Mutating an antibody Fv against a VapC family toxin

The target is a type II toxin-antitoxin system VapC family toxin from Candidatus Planktophila versatilis, possibly one domain of it: MLLDSSVLIAILNPEDKHHQIAVDSFSESHRYQFSALSITEVLPAAFKAGTSQAVMGKLLQIATEIIALDSQIAELAASIRVSQGLKTPDAIISASATQTKAQLWTLDAKLAKAHKGARLLA

The starting Fv, numbered sequentially along each chain, is: VH: QVQLQQSAAELARPGASVKMSCKASGYTYTGLGTHWVKQRPGQGLEWIGYIIFEDGKTEYNQNFKDKTTLTADKSSSTAYMQLNSLTSEDSAVYYCARRYPPFPFAYWGQGTLVTVSA VL: DIVLTQSPASLAVSLGQRATISCRASESLLRNGVNTVNWFQQTPGQPPKLLIYGTSALQSGVPARFSGSGSGTDFSLNIHPMEEDDTAMYFCQQKLNGRYTFGGGTKLEIK

The predicted pose of the binder on its target:
């Protein structure tokens, strides 16, 4: 499964209104991935708070794989921006899930509608 | 508060079977498994496997595949482990444990002591 | 199966000194930029307690005198300064591909 940044934020923050549903969606039989872009989206608050090492450690516990933005994913993301009208971050996440043949998990209804076969957790 | 309550100590003869339980409370559902860990006296920890309450799926350490049977009762939030064909090497404390993302084995039962003696 | 070899098996350290425990994996644990080594403490008669996750991140409530490091095949747990409450067994753990293994354990005591 490839996790959108919204899902990662929900897991990392116990006070997030979607925390429990995000945690309850995990299974031992699944492998979880996220885009390296999600690190860029998640870590700024941790850097400001001086907790970046701890938050990075938690991200490394969640993932079995972190997907780099390479030229192949970038080209696919550009195509998705045109066909689905997604902004660049969401298009990169959608392209990453497509390229790795992973189901996309998100808390963002717009992304879930745009990405065929996505799972909307809330 | 998540709690894992394990069944009482077992005394058994060689060749017999025992079945122990691990009841979860304060954490009603997850696709995350109940894991089992063996510890012989003065020795390290060995991962046995897991079972998932929701669908009964299991994964076993190959060394324990023929020794153990994992089952679960979703309605009571209870996981079970049966040890078969007991030998003295099966004398150990057996723990159940559960993950809570993003943390690894954050919740542990108190352990069930199994003693195999002739 | 990935084997984790801990060394030493037993270690005695004077109060205030540094304790270092090594964990060596039989193959690299690095997969696509991800390592997954965790450390547990176990006092006699109690279940294991999580100390360190993700190689170097401290669990809540764990004192800053504990630290973890490493990559690939070589990982370590460091305790400095050594205190009386640190007398325990210590285990490393990995979970590559959803399959878990533990190191053989290190008994740490006050010298």
């Amino acid at each position: 499964m490839l996790l959108d940044s919204s899902v990662l934020i929900a897991i990392l923050n116990p006070e997030d209104k979607h925390h429990q549903i995000a945690v309850d969606s995990f299974s031992e039989s699944h492998r979880y991935q996220f885009s390296a872009l999600s690190i860029t989206e998640v870590l700024p608050a941790a850097f400001k708070a001086g907790t970046s090492q701890a938050v990075m450690g938690k991200l490394l516990q969640i993932a079995t794989e972190i997907i780099a933005l390479d030229s192949q994913i970038a080209e696919l993301a550009a195509s998705i921006r045109v066909s689905q009208g997604l902004k660049t971050p969401d298009a990169i996440i959608s392209a990453s899930a497509t390229q790795t043949k992973a189901q996309l998990w998100t808390l963002d209804a717009k992304l879930a509608k745009a990405h065929k076969g996505a799972r909307l957790l809330a | 508060q998540v709690q894992l309550q394990q069944s009482a100590a077992e005394l058994a003869r060689p060749g017999a079977s025992v079945k122990m339980s691990c009841k979860a409370s304060g954490y009603t559902y997850t696709g995350l498994g109940t894991h089992w860990v063996k510890q012989r006296p003065g020795q390290g920890l060995e991962w046995i496997g897991y079972i998932i309450f929701e669908d009964g799926k299991t994964e076993y350490n190959q060394n324990f595949k023929d020794k153990t049977t994992l089952t679960a009762d979703k309605s009571s939030s209870t996981a079970y482990m049966q040890l078969n064909s007991l030998t003295s090497e099966d004398s150990a404390v057996y723990y159940c444990a559960r993950r809570y993302p993003p943390f690894p084995f954050a919740y542990w039962g108190q352990g069930t002591l199994v003693t195999v003696s002739a | 199966d990935i084997v984790l070899t801990q060394s030493p098996a037993s270690l005695a350290v004077s109060l205030g000194q540094r304790a270092t425990i090594s964990c060596r994996a039989s193959e690299s644990l690095l997969r696509n930029g991800v390592n997954t080594v965790n450390w547990f403490q176990q006092t006699p008669g109690q279940p294991p307690k999580l100390l360190i996750y993700g190689t170097s991140a401290l669990q809540s409530g764990v004192p800053a005198r504990f630290s973890g490091s490493g990559s690939g095949t070589d990982f370590s747990l460091n305790i400095h300064p050594m205190e009386e409450d640190d007398t325990a067994m210590y285990f490393c753990q990995q979970k590559l591909n959803g399959r878990y293994t533990f190191g053989g354990g290190t008994k740490l005591e006050i010298k």

All structures and binding effects here are computed rather than measured, and may be mistaken.

Mutant 1. Heavy-chain G31D/L32S/Y100F is predicted to bind far worse than the starting baseline. Originally, G31 in CDR-H1 makes backbone hydrogen bonds with target S27 and E28, L32 rests against target F26 through E28, and Y100 in CDR-H3 hydrogen-bonds to target H19. The mutant cannot be placed reliably, and no single mutation can be blamed.

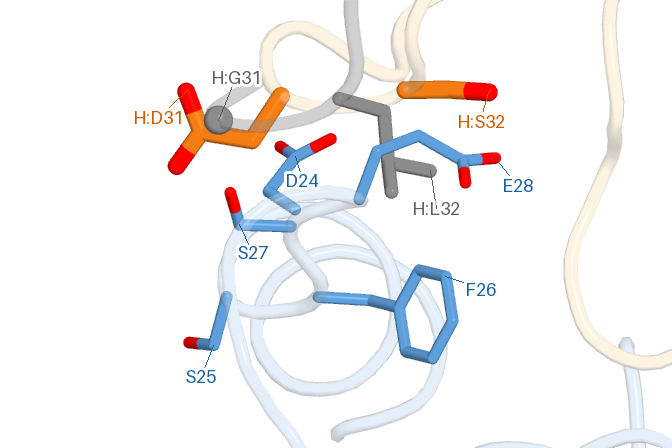
Heavy-chain G31D/L32S near target D24 through E28, with old side chains gray, new ones orange and target residues blue. Each close-up shows one of several predicted models, with close polar atoms joined by dashes; only those that persist from model to model count as bonds in the text.

Mutant 2. Light-chain G54E is predicted to be severely damaging. This CDR-L2 glycine just grazes target G57 and Q61. The mutant's placement is uncertain, but a charged side chain plausibly fits poorly so near the target helix.

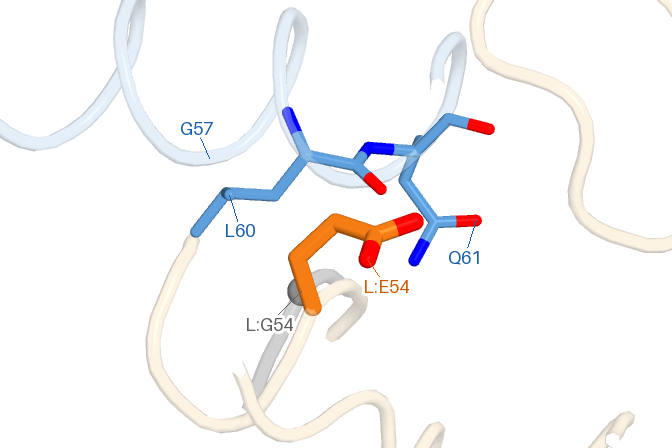
Light-chain G54E, laid onto the baseline pose, with target G57, L60 and Q61.

Mutant 3. Heavy-chain G33N/Y50K/P102I with light-chain V34S is predicted to bind much worse. In the baseline, G33 and Y50 border target E28, P102 meets target K58 and I62, and V34 lies against target L60 and I66. No dependable pose emerges to show which change matters.

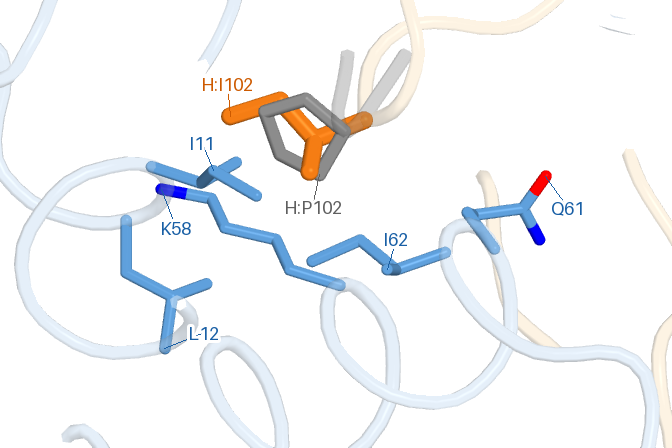
Heavy-chain P102I with target I11, L12, K58, Q61 and I62.

Mutant 4. Heavy-chain Y27L/G31P/P102K with light-chain Y100D is predicted to be damaging. Proline, which has no backbone NH, trades G31's hydrogen bonds for contact with target D24. K102 reaches the backbone of target E28 and H30, while L27 and D100 make no lasting contact. The pose shifts, and heavy-chain L32 loses target F26 through E28.

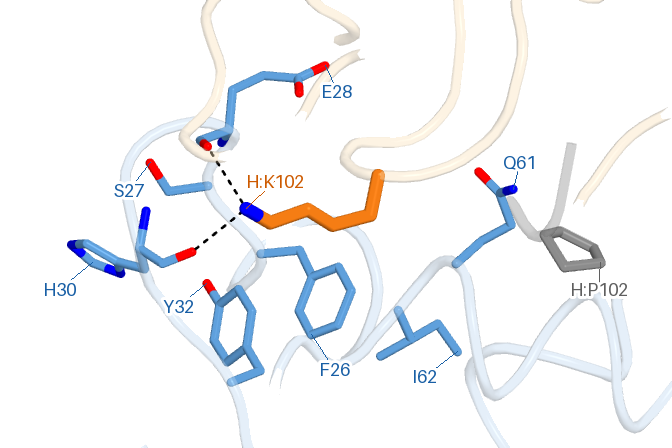
Heavy-chain P102K with target F26, E28, H30 and Y32, the old binder laid onto the new pose.

Mutant 5. Heavy-chain G31I alone is predicted to bind far worse, and leaves no trustworthy pose. Glycine's small size and flexibility probably help CDR-H1 lie backbone to backbone with the target loop at S27 and E28.

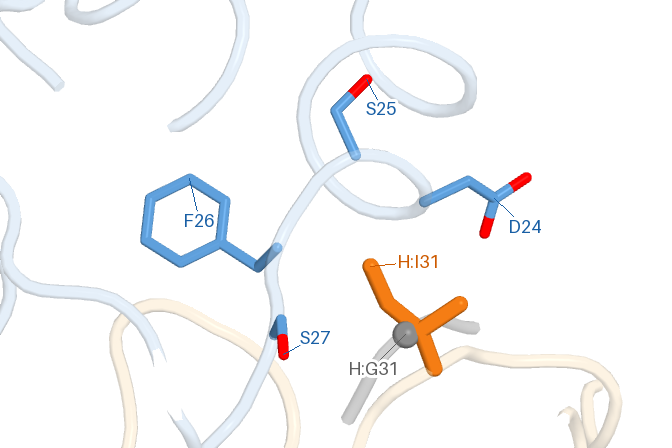
Heavy-chain G31I with target D24 through S27.

Mutant 6. Heavy-chain R99V/P101V/F103I is predicted to be advantageous and becomes the baseline. Within CDR-H3, V99 touches target E28 but gives up arginine's salt bridge, V101 keeps target V23 and F26, and I103 keeps target K58. Target E28 gains hydrogen bonds from the heavy-chain G33 backbone and light-chain Y100, which may compensate for the lost charge pair.

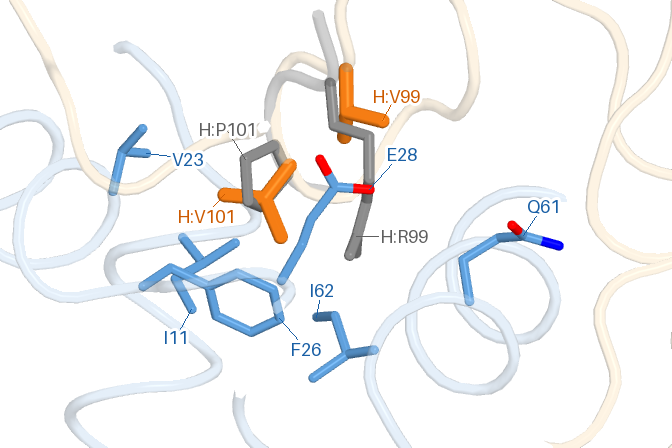
Heavy-chain R99V/P101V with target V23, F26, E28 and I62.

Mutant 7. Heavy-chain V99R/V101F/I103F with light-chain N97G is predicted to be tolerated, with no clear gain, so the baseline stays. The salt bridge to target E28 returns, F101 reaches target I11, F103 still meets target K58, and the G97 backbone bonds to target R31. Heavy-chain Y100 loses its bond to target H19, perhaps offsetting these additions.

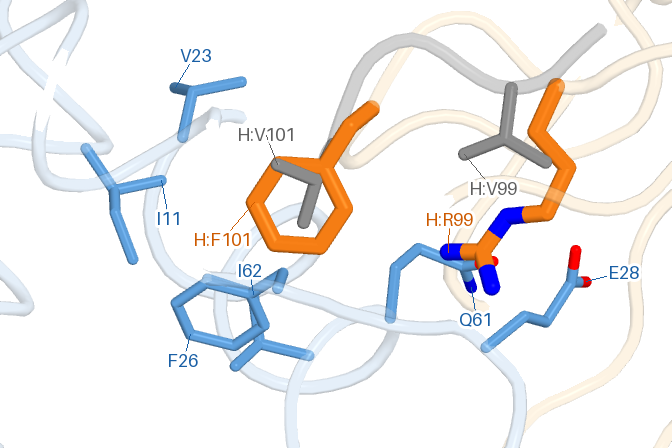
Heavy-chain V99R/V101F with target I11, V23, F26 and E28.

Mutant 8. Light-chain T36W/Y53E/S56T/Y100F is predicted to bind worse. W36 shifts from target L60 to G57 and Q61, and T56 preserves a hydrogen bond to target Q53. Framework Y53 spans target G57, K58 and Q61, whereas glutamate keeps only K58. F100 lacks the hydroxyl that bonds to target E28. Either loss could contribute.

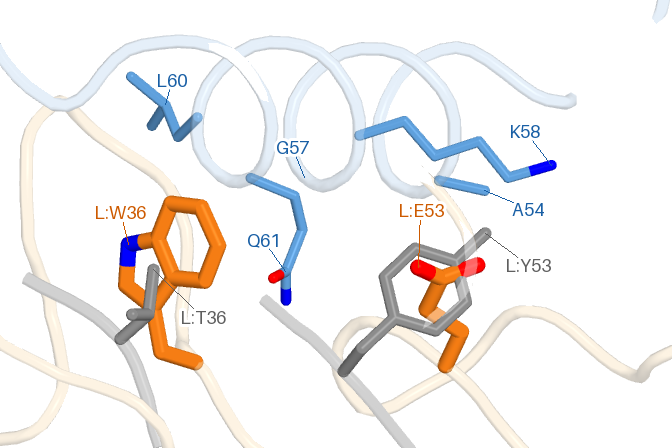
Light-chain T36W/Y53E with target G57, K58, L60 and Q61.

Mutant 9. Heavy-chain V101F alone is predicted to bind about as well as the baseline and is not kept. The ring adds target I11 and I62 to V23 and F26, but heavy-chain V99 loses target E28 and heavy-chain Y100 loses target H19. This hydrophobic patch seems to accept bulk without necessarily rewarding it.

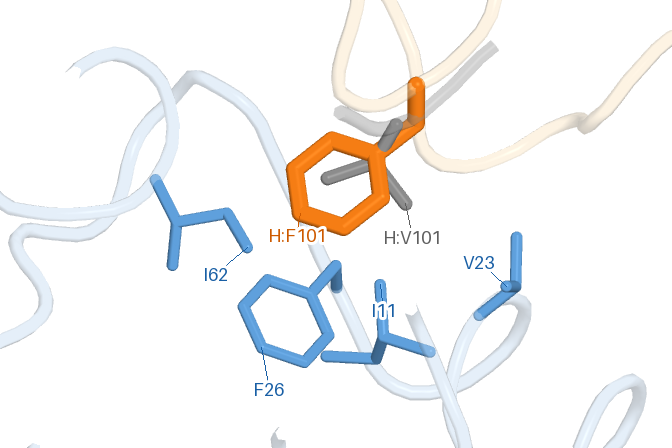
Heavy-chain V101F with target I11, V23, F26 and I62.

Mutant 10. Heavy-chain V101E is predicted to be damaging. Glutamate retains target F26 but loses V23, and the neighboring contacts with target E28 and H19 go too. Since phenylalanine also loses those two and is tolerated, the likelier problem is a carboxylate against a nonpolar surface.

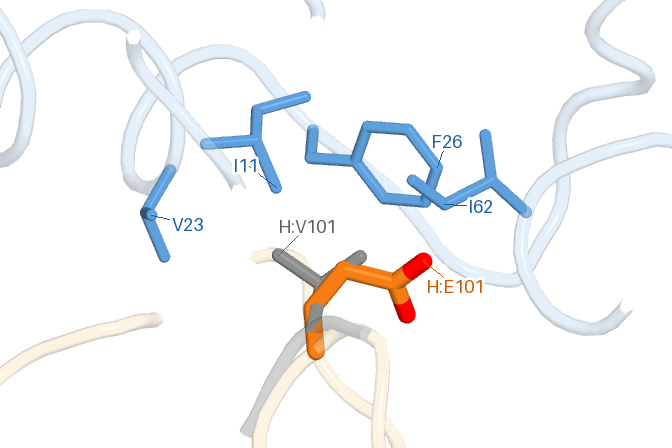
Heavy-chain V101E with target I11, V23, F26 and I62.

Mutant 11. Heavy-chain Y29H with light-chain R31I/Y53R is predicted to bind far worse. H29 keeps target D24 and adds bonds to the nearby target backbone, while I31 loses a faint contact with target T64. R53 replaces tyrosine's broad contact with a positive charge beside target K58, a repulsion that may outweigh the new bonds.

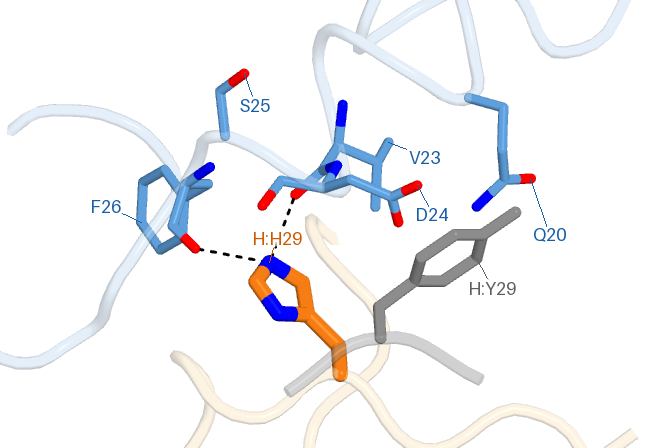
Heavy-chain Y29H with target V23, D24 and F26.

Mutant 12. Light-chain T36N is predicted to bind better and is carried forward. Threonine in CDR-L1 leans on target L60, whereas asparagine hydrogen-bonds to target Q61. Amides can both donate and accept hydrogen bonds, so this pairing plausibly explains the gain.

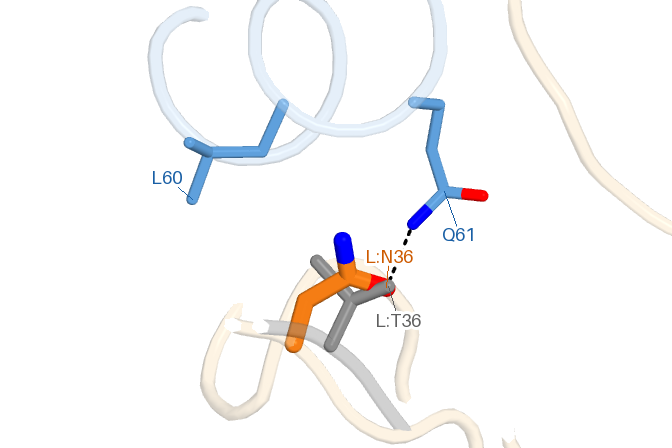
Light-chain T36N with target L60 and Q61.

Mutant 13. Heavy-chain E54K/V99R/V101F is predicted to be advantageous, giving a new baseline. In CDR-H2, E54 has no lasting contact, but lysine bonds to the backbone of target D24 and F26. R99 restores the salt bridge to target E28, and F101 adds target I11. Those two mutations bring no gain in mutant 7, which points toward K54 near this acidic stretch, although the backgrounds differ.

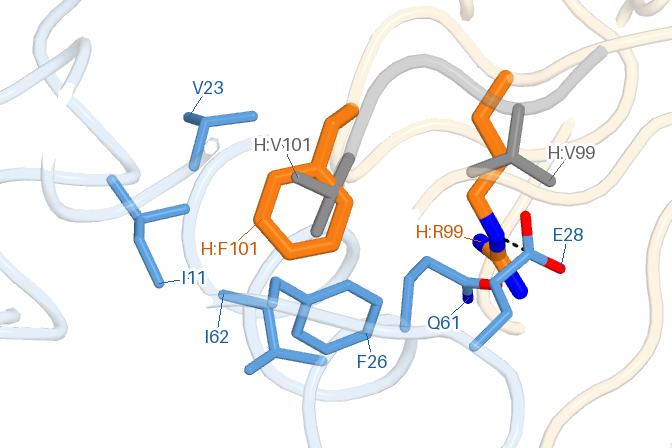
Heavy-chain V99R/V101F with target I11, V23, F26 and E28.

Mutant 14. Heavy-chain G31I/K57F with light-chain G54V is predicted to be severely damaging. I31 keeps the backbone bond to target E28 and adds side-chain contacts, F57 meets target S29 as lysine does, and V54 presses against target G57 and L60. However, heavy-chain Y29 loses target D24, heavy-chain K54 loses target F26, and light-chain Y53 loses target K58. Filling the glycine sites may displace their neighbors, consistent with mutants 2 and 5.

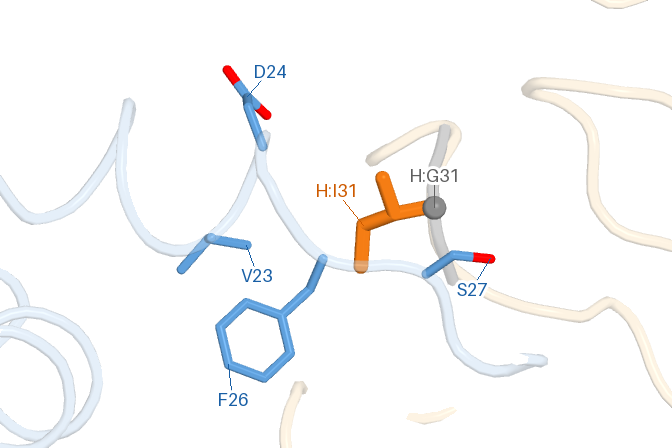
Heavy-chain G31I with target V23, D24, F26 and S27.

Mutant 15. Heavy-chain L32I with light-chain V34T/Y53S is predicted to bind worse. I32 loses target F26, T34 keeps target L60 but not I66, and S53 retains only target Q61 from tyrosine's footprint. New light-chain bonds to the target backbone apparently do not repay the lost packing.

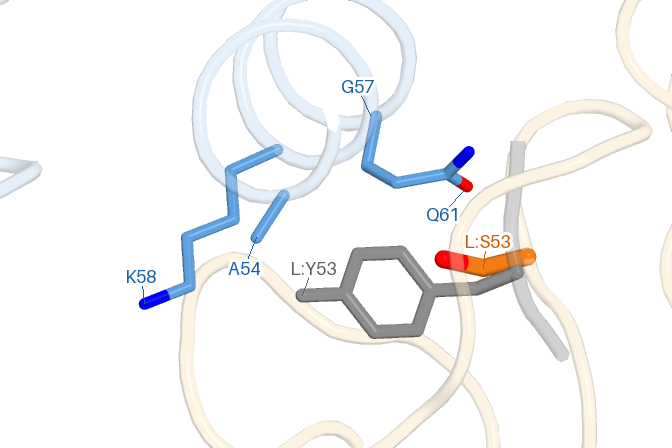
Light-chain Y53S with target G57, K58 and Q61.

Mutant 16. Heavy-chain Y100R/F101W/P104L with light-chain R31K is predicted to bind better and becomes the baseline. W101 covers target I11, V23, F26 and now I62, and its indole NH can supply the new bond to the I11 backbone. Where P104 only touches target Q61, leucine has a backbone NH and hydrogen-bonds to it. R100 and K31 make no lasting contact, so W101 and L104 are the likelier contributors, though neither is tested alone.

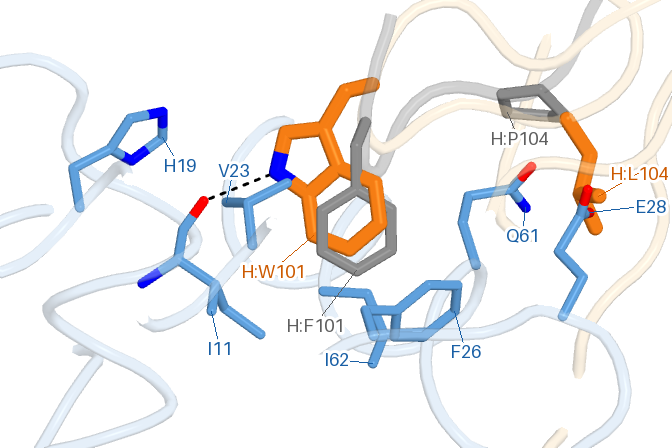
Heavy-chain F101W/P104L with target I11, V23, F26, Q61 and I62.

Mutant 17. Heavy-chain G33N/I52Y/L104N is predicted to be damaging. N33 exchanges glycine's backbone bond to target E28 for simple contact, Y52 leaves E28 for target F26 and S27, and N104 adds a bond to E28 while keeping target Q61. Heavy-chain G31 and L32 lose their hold on the target loop, suggesting that crowding around E28 unseats CDR-H1.

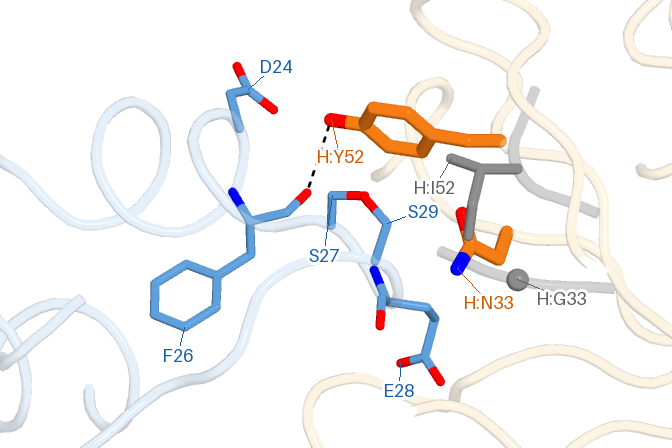
Heavy-chain G33N/I52Y with target F26, S27 and E28.

Mutant 16 is the best design overall, predicted to bind far better than the start. It carries heavy-chain E54K/Y100R/P101W/F103I/P104L and light-chain R31K/T36N, with heavy-chain R99 restored.

Its sequence is: VH: QVQLQQSAAELARPGASVKMSCKASGYTYTGLGTHWVKQRPGQGLEWIGYIIFKDGKTEYNQNFKDKTTLTADKSSSTAYMQLNSLTSEDSAVYYCARRRWPILFAYWGQGTLVTVSA VL: DIVLTQSPASLAVSLGQRATISCRASESLLKNGVNNVNWFQQTPGQPPKLLIYGTSALQSGVPARFSGSGSGTDFSLNIHPMEEDDTAMYFCQQKLNGRYTFGGGTKLEIK

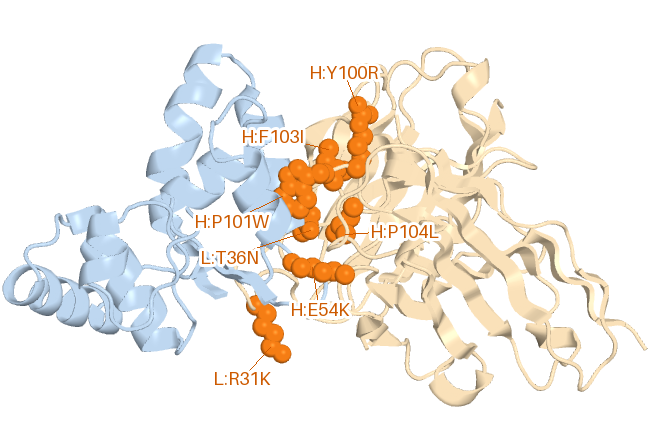
The final complex, with the target pale blue, the binder pale orange and side chains that differ from the start as orange spheres.

Against this target, the predictions favor a nonpolar residue at heavy-chain 101 to cover target I11, V23, F26 and I62, with tryptophan in the best design and glutamate best avoided. At the target loop around E28, they favor glycine at heavy-chain 31. Evidence from combined mutations also supports heavy-chain G33, L32 against target F26, and K54 toward the target D24 backbone. Heavy-chain R99 pairs with target E28, though valine can serve there too.

Along the target helix, the predictions favor hydrogen-bond partners for Q61, most clearly light-chain N36 and possibly the heavy-chain L104 backbone. Light-chain V34 provides nonpolar contact with target L60 and I66, and light-chain Y53 lies across target G57, K58 and Q61. Both seem worth keeping, although their replacements appear only in groups. The changes to avoid are added bulk at heavy-chain G31 or light-chain G54, charge in the hydrophobic patch, and probably a positive side chain beside target K58.